Fitting a nanobody to a Bradyrhizobium response regulatory domain

How do you grip a surface that is part grease and part charge? On this response regulatory domain-containing protein from Bradyrhizobium, hydrophobic helix side chains sit among acids and arginines. A binder must cover the former without leaving the latter buried and unpaired. All structures and binding effects here are computed, and none is measured.

Target: MRNELLVIEDADVHLSILRKIAAQAGFNTTGVTSVDAAYDVLQNRHFDCVTLDLSLGERSGTEVLDRLALLKFRGPVLIISASEEDALSASVRIGNFLDLNVYPPFAKPIDLTLLRQTLKQIAQGTDRQRLVRAAGW

Starting nanobody: QVQLVESGGGLVQSGDSLRLSCTASGRTFRILLMGWYRQAPGKRRELVADIFTTGITNYADSVKGRFTISRDNTKDTVYLQMNSLKPEDTAVYYCNAHSFSAPGSYWGKGTQVTVSS

A model of the two together, with the target as the first chain:
């Protein structure tokens, strides 16, 4: 089994950077550039983690949080934003209100070292859970 | 589009009370979170209080016990009761609302609150 990351980001350059960082942390990455594309892949595939850029053109990142909650997504949600600190804090509180597993957010410019470390810790936790289940413990 | 209109600001003395209100109009469907931010000259804008549709509230430490946020979901209106006002509360107070719709976050034009000693 491989760790699966969904990257929700509308800028190709940011997507390329995130794919590289995620691969270094042990994730296979699926990138989508819109809210509707995110909804489609989430309904059809399993993901262990989601990174969410709040700036998705004319659509809002809060719309994605609502859809994750409707789908009962339980994995880590990593919010990335250039938004003001207060708007970013509100998005975290909304995610928590919706009972999502929202991590401390990443402000742009992204600390790529911290992001890689965070993703690696997530992947290690997922690997341990798979090993426990496979061993029948 | 959603438009937010604040009212209730003004000039008062230390120890006085004010009540702010903010009404959302336009396409107001699914406004999950409404609240108040303030910005004093030369300072960063800071959260004062917000309230979810369910009534769950959050307050800045500096206003706990003095300010009370409430909301009327049938009117898409949020209120901030500000008691025991201090000169440090002097700021422009902005209404904010978050919805599931794009753009998702809306801001009022602000209302001035001035507290003299």
């Amino acid at each position: 089994m491989r760790n699966e990351l969904l990257v929700i980001e509308d800028a190709d350059v940011h997507l390329s950077i995130l794919r590289k960082i995620a691969a270094q942390a042990g994730f296979n990455t699926t990138g989508v550039t819109s809210v509707d594309a995110a909804y489609d892949v989430l309904q059809n595939r399993h993901f262990d983690c989601v990174t969410l850029d709040l700036s998705l053109g004319e659509r809002s990142g809060t719309e994605v949080l609502d859809r994750l909650a409707l789908l009962k997504f339980r994995g880590p949600v990593l919010i990335i934003s250039a938004s003001e600190e207060d708007a970013l804090s509100a998005s975290v509180r909304i995610g928590n209100f919706l009972d999502l597993n929202v991590y401390p957010p990443f402000a742009k410019p992204i600390d790529l070292t911290l992001l890689r470390q965070t993703l690696k810790q997530i992947a290690q936790g997922t690997d341990r859970q798979r090993l426990v289940r496979a061993a029948g413990w | 589009q959603v438009q937010l209109v604040e009212s209730g600001g003004g000039l008062v003395q230390s120890g006085d009370s004010l009540r702010l209100s903010c009404t959302a109009s336009g396409r107001t469907f699914r406004i999950l979170l409404m609240g108040w931010y303030r910005q004093a000259p030369g300072k960063r804008r800071e959260l004062v209080a917000d309230i979810f549709t369910t009534g769950i509230t959050n307050y800045a430490d500096s206003v706990k016990g003095r300010f009370t946020i409430s909301r009327d979901n049938t009117k898409d209106t949020v209120y901030l009761q500000m008691n025991s006002l201090k000169p440090e509360d002097t700021a422009v107070y902005y209404c904010n609302a978050h919805s599931f719709s794009a753009p998702g976050s809306y801001w009022g034009k602000g209302t001035q609150v001035t507290v003299s000693s």

Numbering runs sequentially along each chain, without an antibody scheme. Mutations are always in the nanobody, and each mutant is built on and compared with the baseline, the best design so far.

Problem: S101 in CDR3 has no steady contact with the target. Is S101G harmful or helpful?

Solution: Harmful, the prediction says, and no reliable pose emerges. Contacts don't explain this, though glycine may loosen the loop.

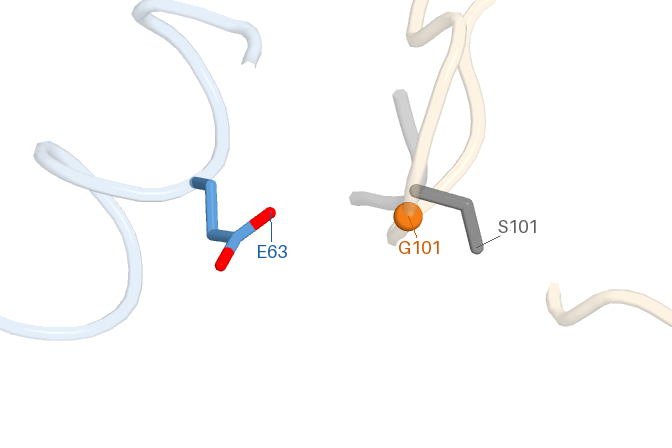
S101G overlaid on the baseline pose near target E63, with the old side chain gray, the new one orange and the target blue. Only one of the repeated predictions is pictured each time, with dashes for its possible hydrogen bonds; some don't hold up in repeat predictions, and the text doesn't count them.

Problem: In CDR2, D50 forms a salt bridge with target R93, and F52 rests on target R93, I94 and F97. CDR3's P103 grazes target E58 and S60. Does the binder attach better after D50Y, F52E and P103L?

Solution: No, it is predicted to attach far less well, with no dependable pose. Losing a charge pair and putting an acid against hydrophobic residues could both hurt.

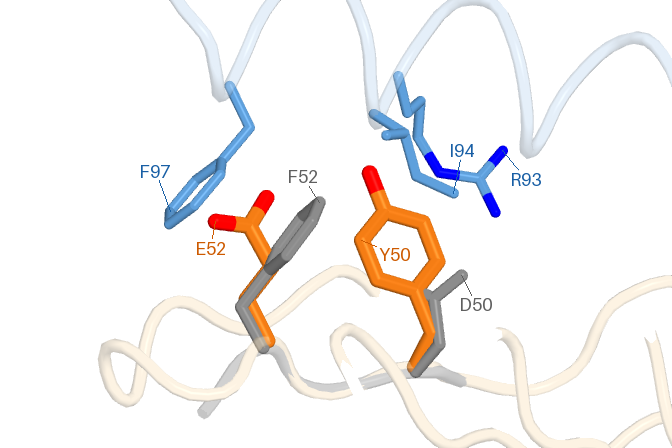
F52E and D50Y overlaid near target R93, I94 and F97.

Problem: CDR3's F100 lies against target D66 and L98. Is F100Y a poorer binder than the baseline?

Solution: Yes, poorer in the model, and its placement is uncertain. The added hydroxyl may be awkward to accommodate at this spot.

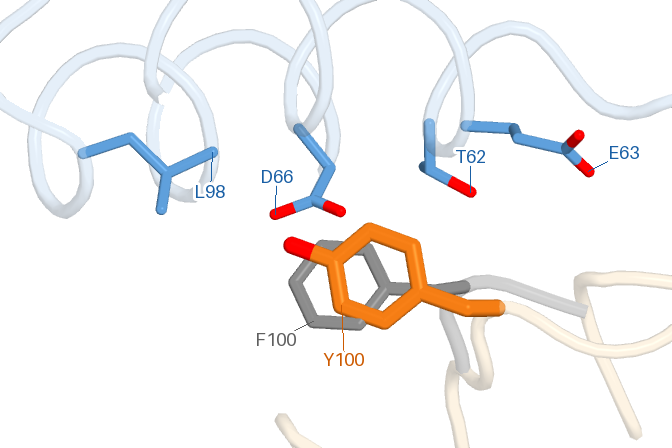
F100Y overlaid near target T62, E63, D66 and L98.

Problem: CDR1's L32 covers target I94 and F97, CDR2's I56 meets target F97, D50 pairs with target R93, and S101 has no steady partner. Would L32G, D50I, I56G and S101V together bind better or worse?

Solution: Far worse, as computed, without a trustworthy pose. The glycines plausibly strip hydrophobic cover while the salt bridge also disappears.

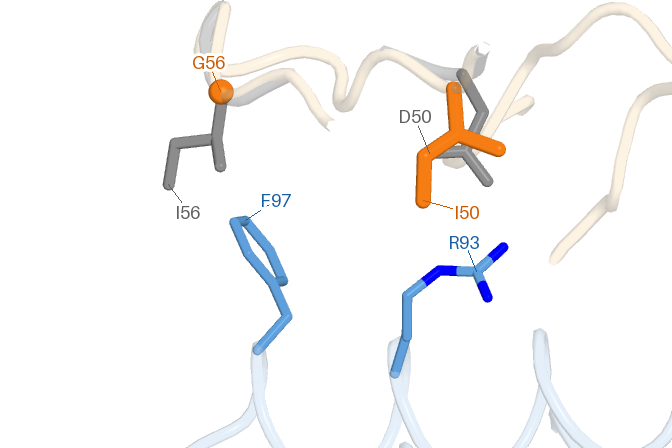
D50I and I56G overlaid near target R93 and F97.

Problem: L32 and L33 contact target I94, L32 and CDR2's T54 contact target F97, and D50 pairs with target R93. Rate L32M, L33I, D50G and T54I together as positive, negative or null for affinity.

Solution: Negative, most likely, and the model settles on no pose. The hydrophobic replacements look mild, making the missing acid a suspect, though an unproven one.

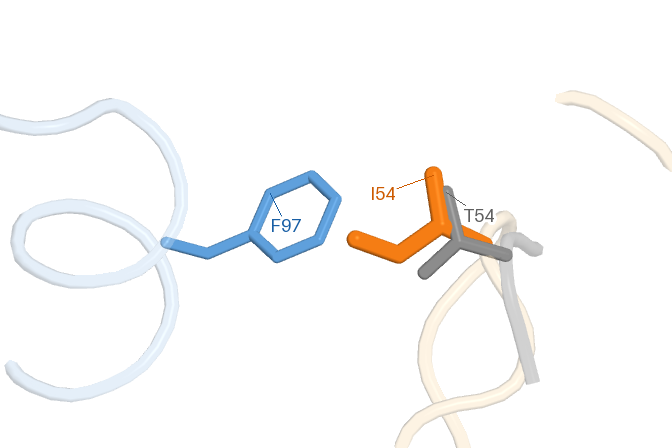
T54I overlaid near target F97.

Problem: F52 and I56 share target F97, while F100 meets target D66 and L98. Is combining F52L, I56L and F100Y harmful or helpful?

Solution: Neither, by prediction, but the nanobody docks differently. L52 meets target E85 and S89, and L56 brushes target D86. Y100 lies on target P104, F106 and L114 and hydrogen-bonds to the backbone of target P105. This tie says little about the original site, and the baseline stays.

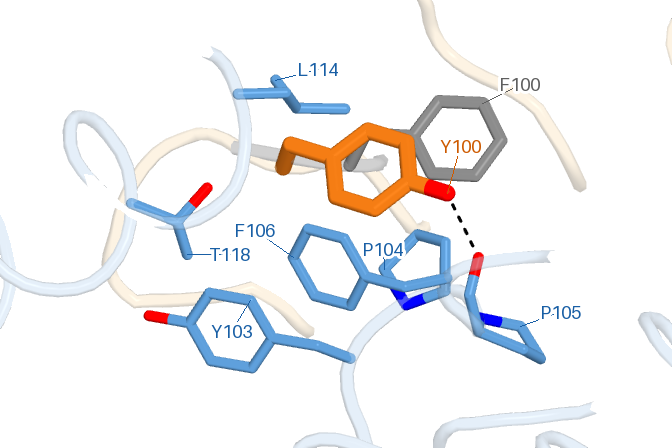
F100Y near target P104, P105, F106 and L114, with the old binder overlaid on the new pose.

Problem: L32 sits against target I94 and F97. Does the binder attach better after L32V?

Solution: Yes, it is predicted to attach better, and this becomes the baseline. V32 keeps both partners, and F100 gains target T62. The shorter hydrophobic side chain may let the nanobody settle more snugly.

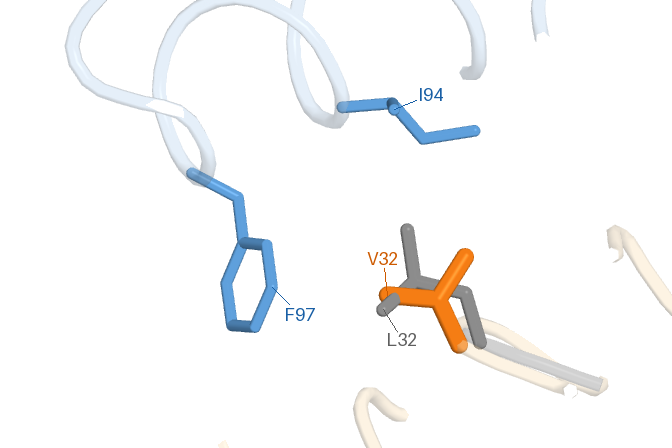
L32V beside target I94 and F97.

Problem: F100 now touches target T62, D66 and L98. Is F100L a poorer binder than the baseline?

Solution: No, the model finds it equivalent, and the baseline stands. L100 loses target T62 but keeps the other two, suggesting that a ring is optional here.

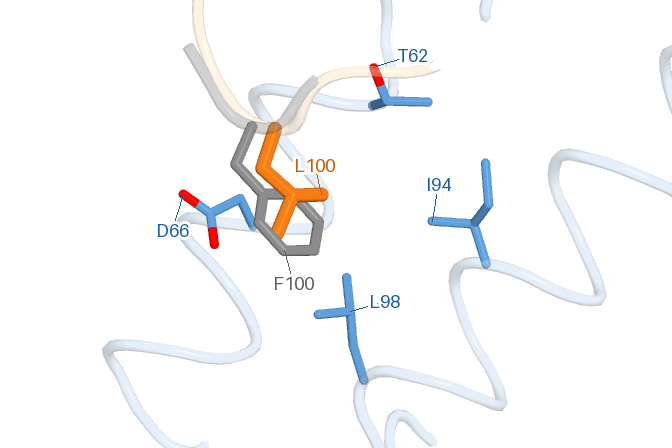
F100L beside target T62, D66, I94 and L98.

Problem: CDR2's N58 leans on target R93. In CDR3, A102 skims target R59 and E63, and G104 skims target S60, T62 and E63. Would N58I, A102P and G104A together bind better or worse?

Solution: Far worse, by prediction, with no convincing pose. Isoleucine may suit the arginine poorly, or the loop may need glycine's flexibility.

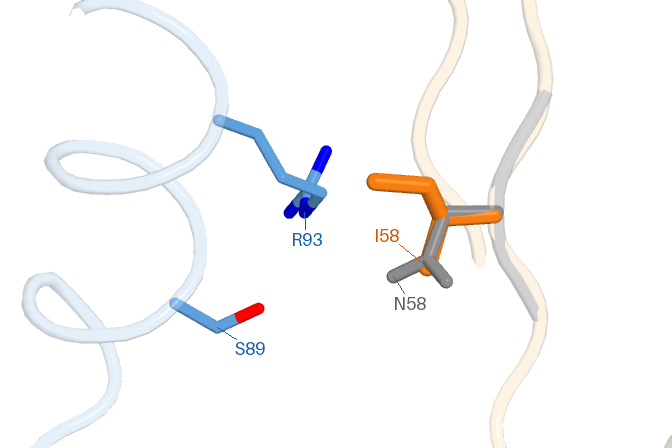
N58I overlaid near target S89 and R93.

Problem: CDR1's R30 forms a salt bridge with target D66, D50 and N58 engage target R93, and S101 grazes target E63. Rate R30N, D50L, N58H and S101N together for affinity.

Solution: Strongly negative, the computation suggests, and the pose is unresolved. Removing two salt bridges at once is a likely reason.

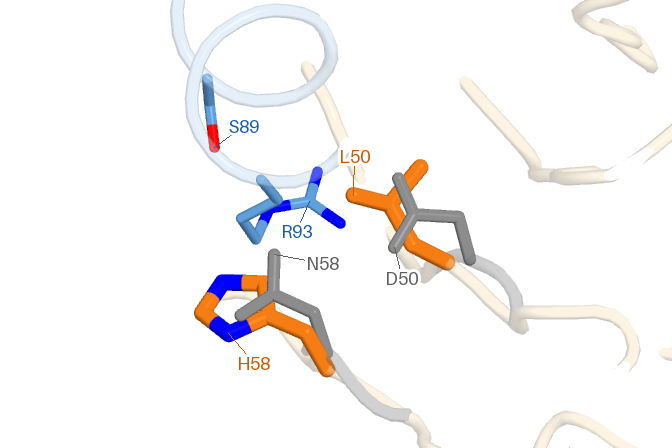
N58H and D50L overlaid near target S89 and R93.

Problem: T54 touches target F97, F100 touches target T62, D66 and L98, and A102 and G104 skim the target around E63. Is combining T54S, F100Y, A102N and G104A harmful or helpful?

Solution: Very harmful, in the prediction, with no firm pose. F100Y and G104A each appeared in an earlier setback, but the blame cannot be divided here.

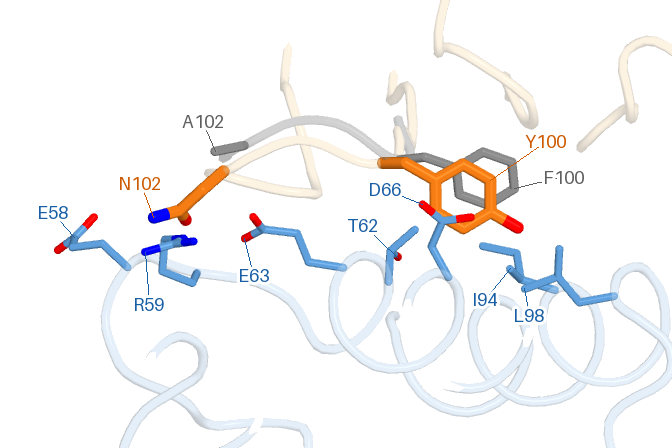
F100Y and A102N overlaid near target R59, E63, D66 and L98.

Problem: D50 and N58 meet target R93, while A102 and G104 lightly touch target E63. Does the binder attach better after D50Y, N58Y, A102G and G104F?

Solution: No, it is modelled to attach far less well, and in another pose. Y50 meets target P104, Y58 touches target L114 and hydrogen-bonds to target E84, and F104 meets target R74, L100 and N101. G102 has no steady partner. Three new rings may not fit the original interface.

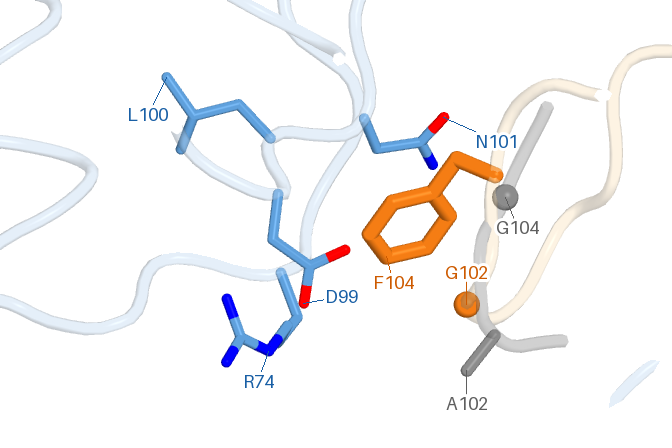
G104F and A102G near target R74, L100 and N101, with the old binder overlaid on the new pose.

Problem: F100 touches target T62, D66 and L98, S101 and A102 graze target E63, and P103 shares a backbone hydrogen bond with target S60. Is the mutant with F100L, S101G, A102P and P103R a poorer binder?

Solution: No, it is a better binder by prediction, and all four mutations enter the baseline. P102 now makes the backbone bond to target S60 and presses on target R59 and E63. L100 keeps target D66 and L98, G101 and R103 make only glancing contact, and H98 loses target A90. The loop may be better shaped as a whole, since S101G and A102P fared badly in other settings.

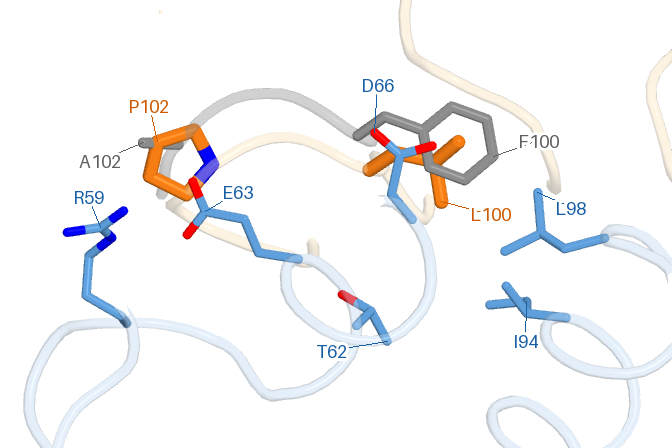
F100L and A102P beside target R59, E63, D66 and L98.

Problem: P102 contacts target R59 and E63 and bonds to the backbone of target S60. Would P102L bind better or worse?

Solution: Far worse, the model says. L102 only brushes those residues, and the hydrogen bond is gone. Proline's ring probably holds this loop's backbone in position.

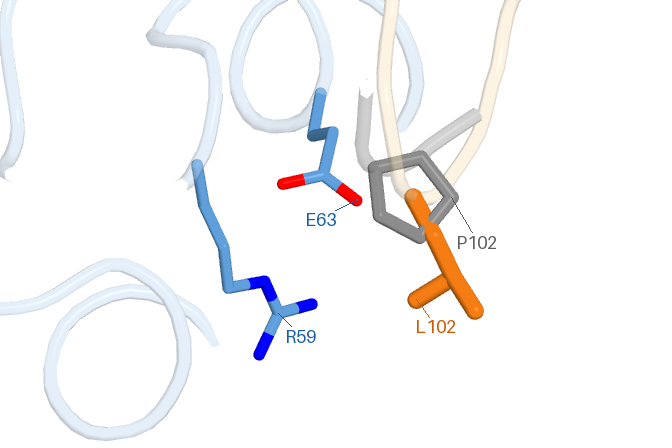
P102L beside target R59 and E63.

Problem: T54 touches target F97. In CDR3, H98 touches target I94 and S105 has no steady partner. Rate T54N, H98Y and S105Q together for affinity.

Solution: Positive, by prediction, and all three are kept. N54 retains target F97, Y98 spans target A90 and I94, and Q105 stays free. Tyrosine's longer reach may help, though it is not tested alone.

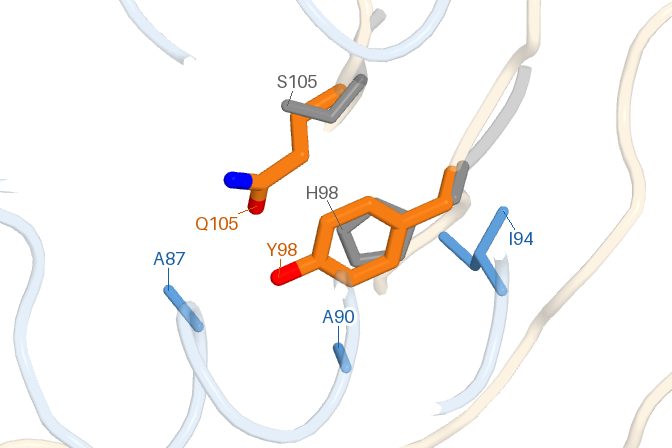
H98Y and S105Q with target A87, A90 and I94.

That mutant is the best overall, with a confidently modelled interface and far better predicted binding than the start. It carries L32V, T54N, H98Y, F100L, S101G, A102P, P103R and S105Q.

Final nanobody: QVQLVESGGGLVQSGDSLRLSCTASGRTFRIVLMGWYRQAPGKRRELVADIFTNGITNYADSVKGRFTISRDNTKDTVYLQMNSLKPEDTAVYYCNAYSLGPRGQYWGKGTQVTVSS

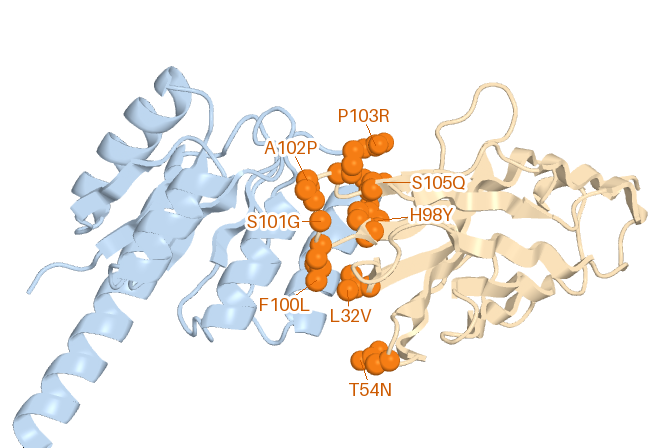
The final complex, target pale blue and binder pale orange, with changed side chains as orange spheres.

So what does this target want? The predictions favor covering its A90, I94, F97 and L98 with nonpolar or aromatic side chains: the binder's V32, L33, F52, Y98 and L100. Valine is preferred to leucine at 32, while leucine and phenylalanine both serve at 100. Around that patch, the binder's R30, R44 and D50 pair with target D66, E84 and R93, and binder N58 also rests on that arginine. In the final CDR3, P102 supplies a backbone bond to target S60.

The predictions argue against leucine at binder position 102 and, at this site, tyrosine at 100. They also favor leaving the binder's D50, N58 and G104 alone, with the caution that these are only ever changed alongside other residues.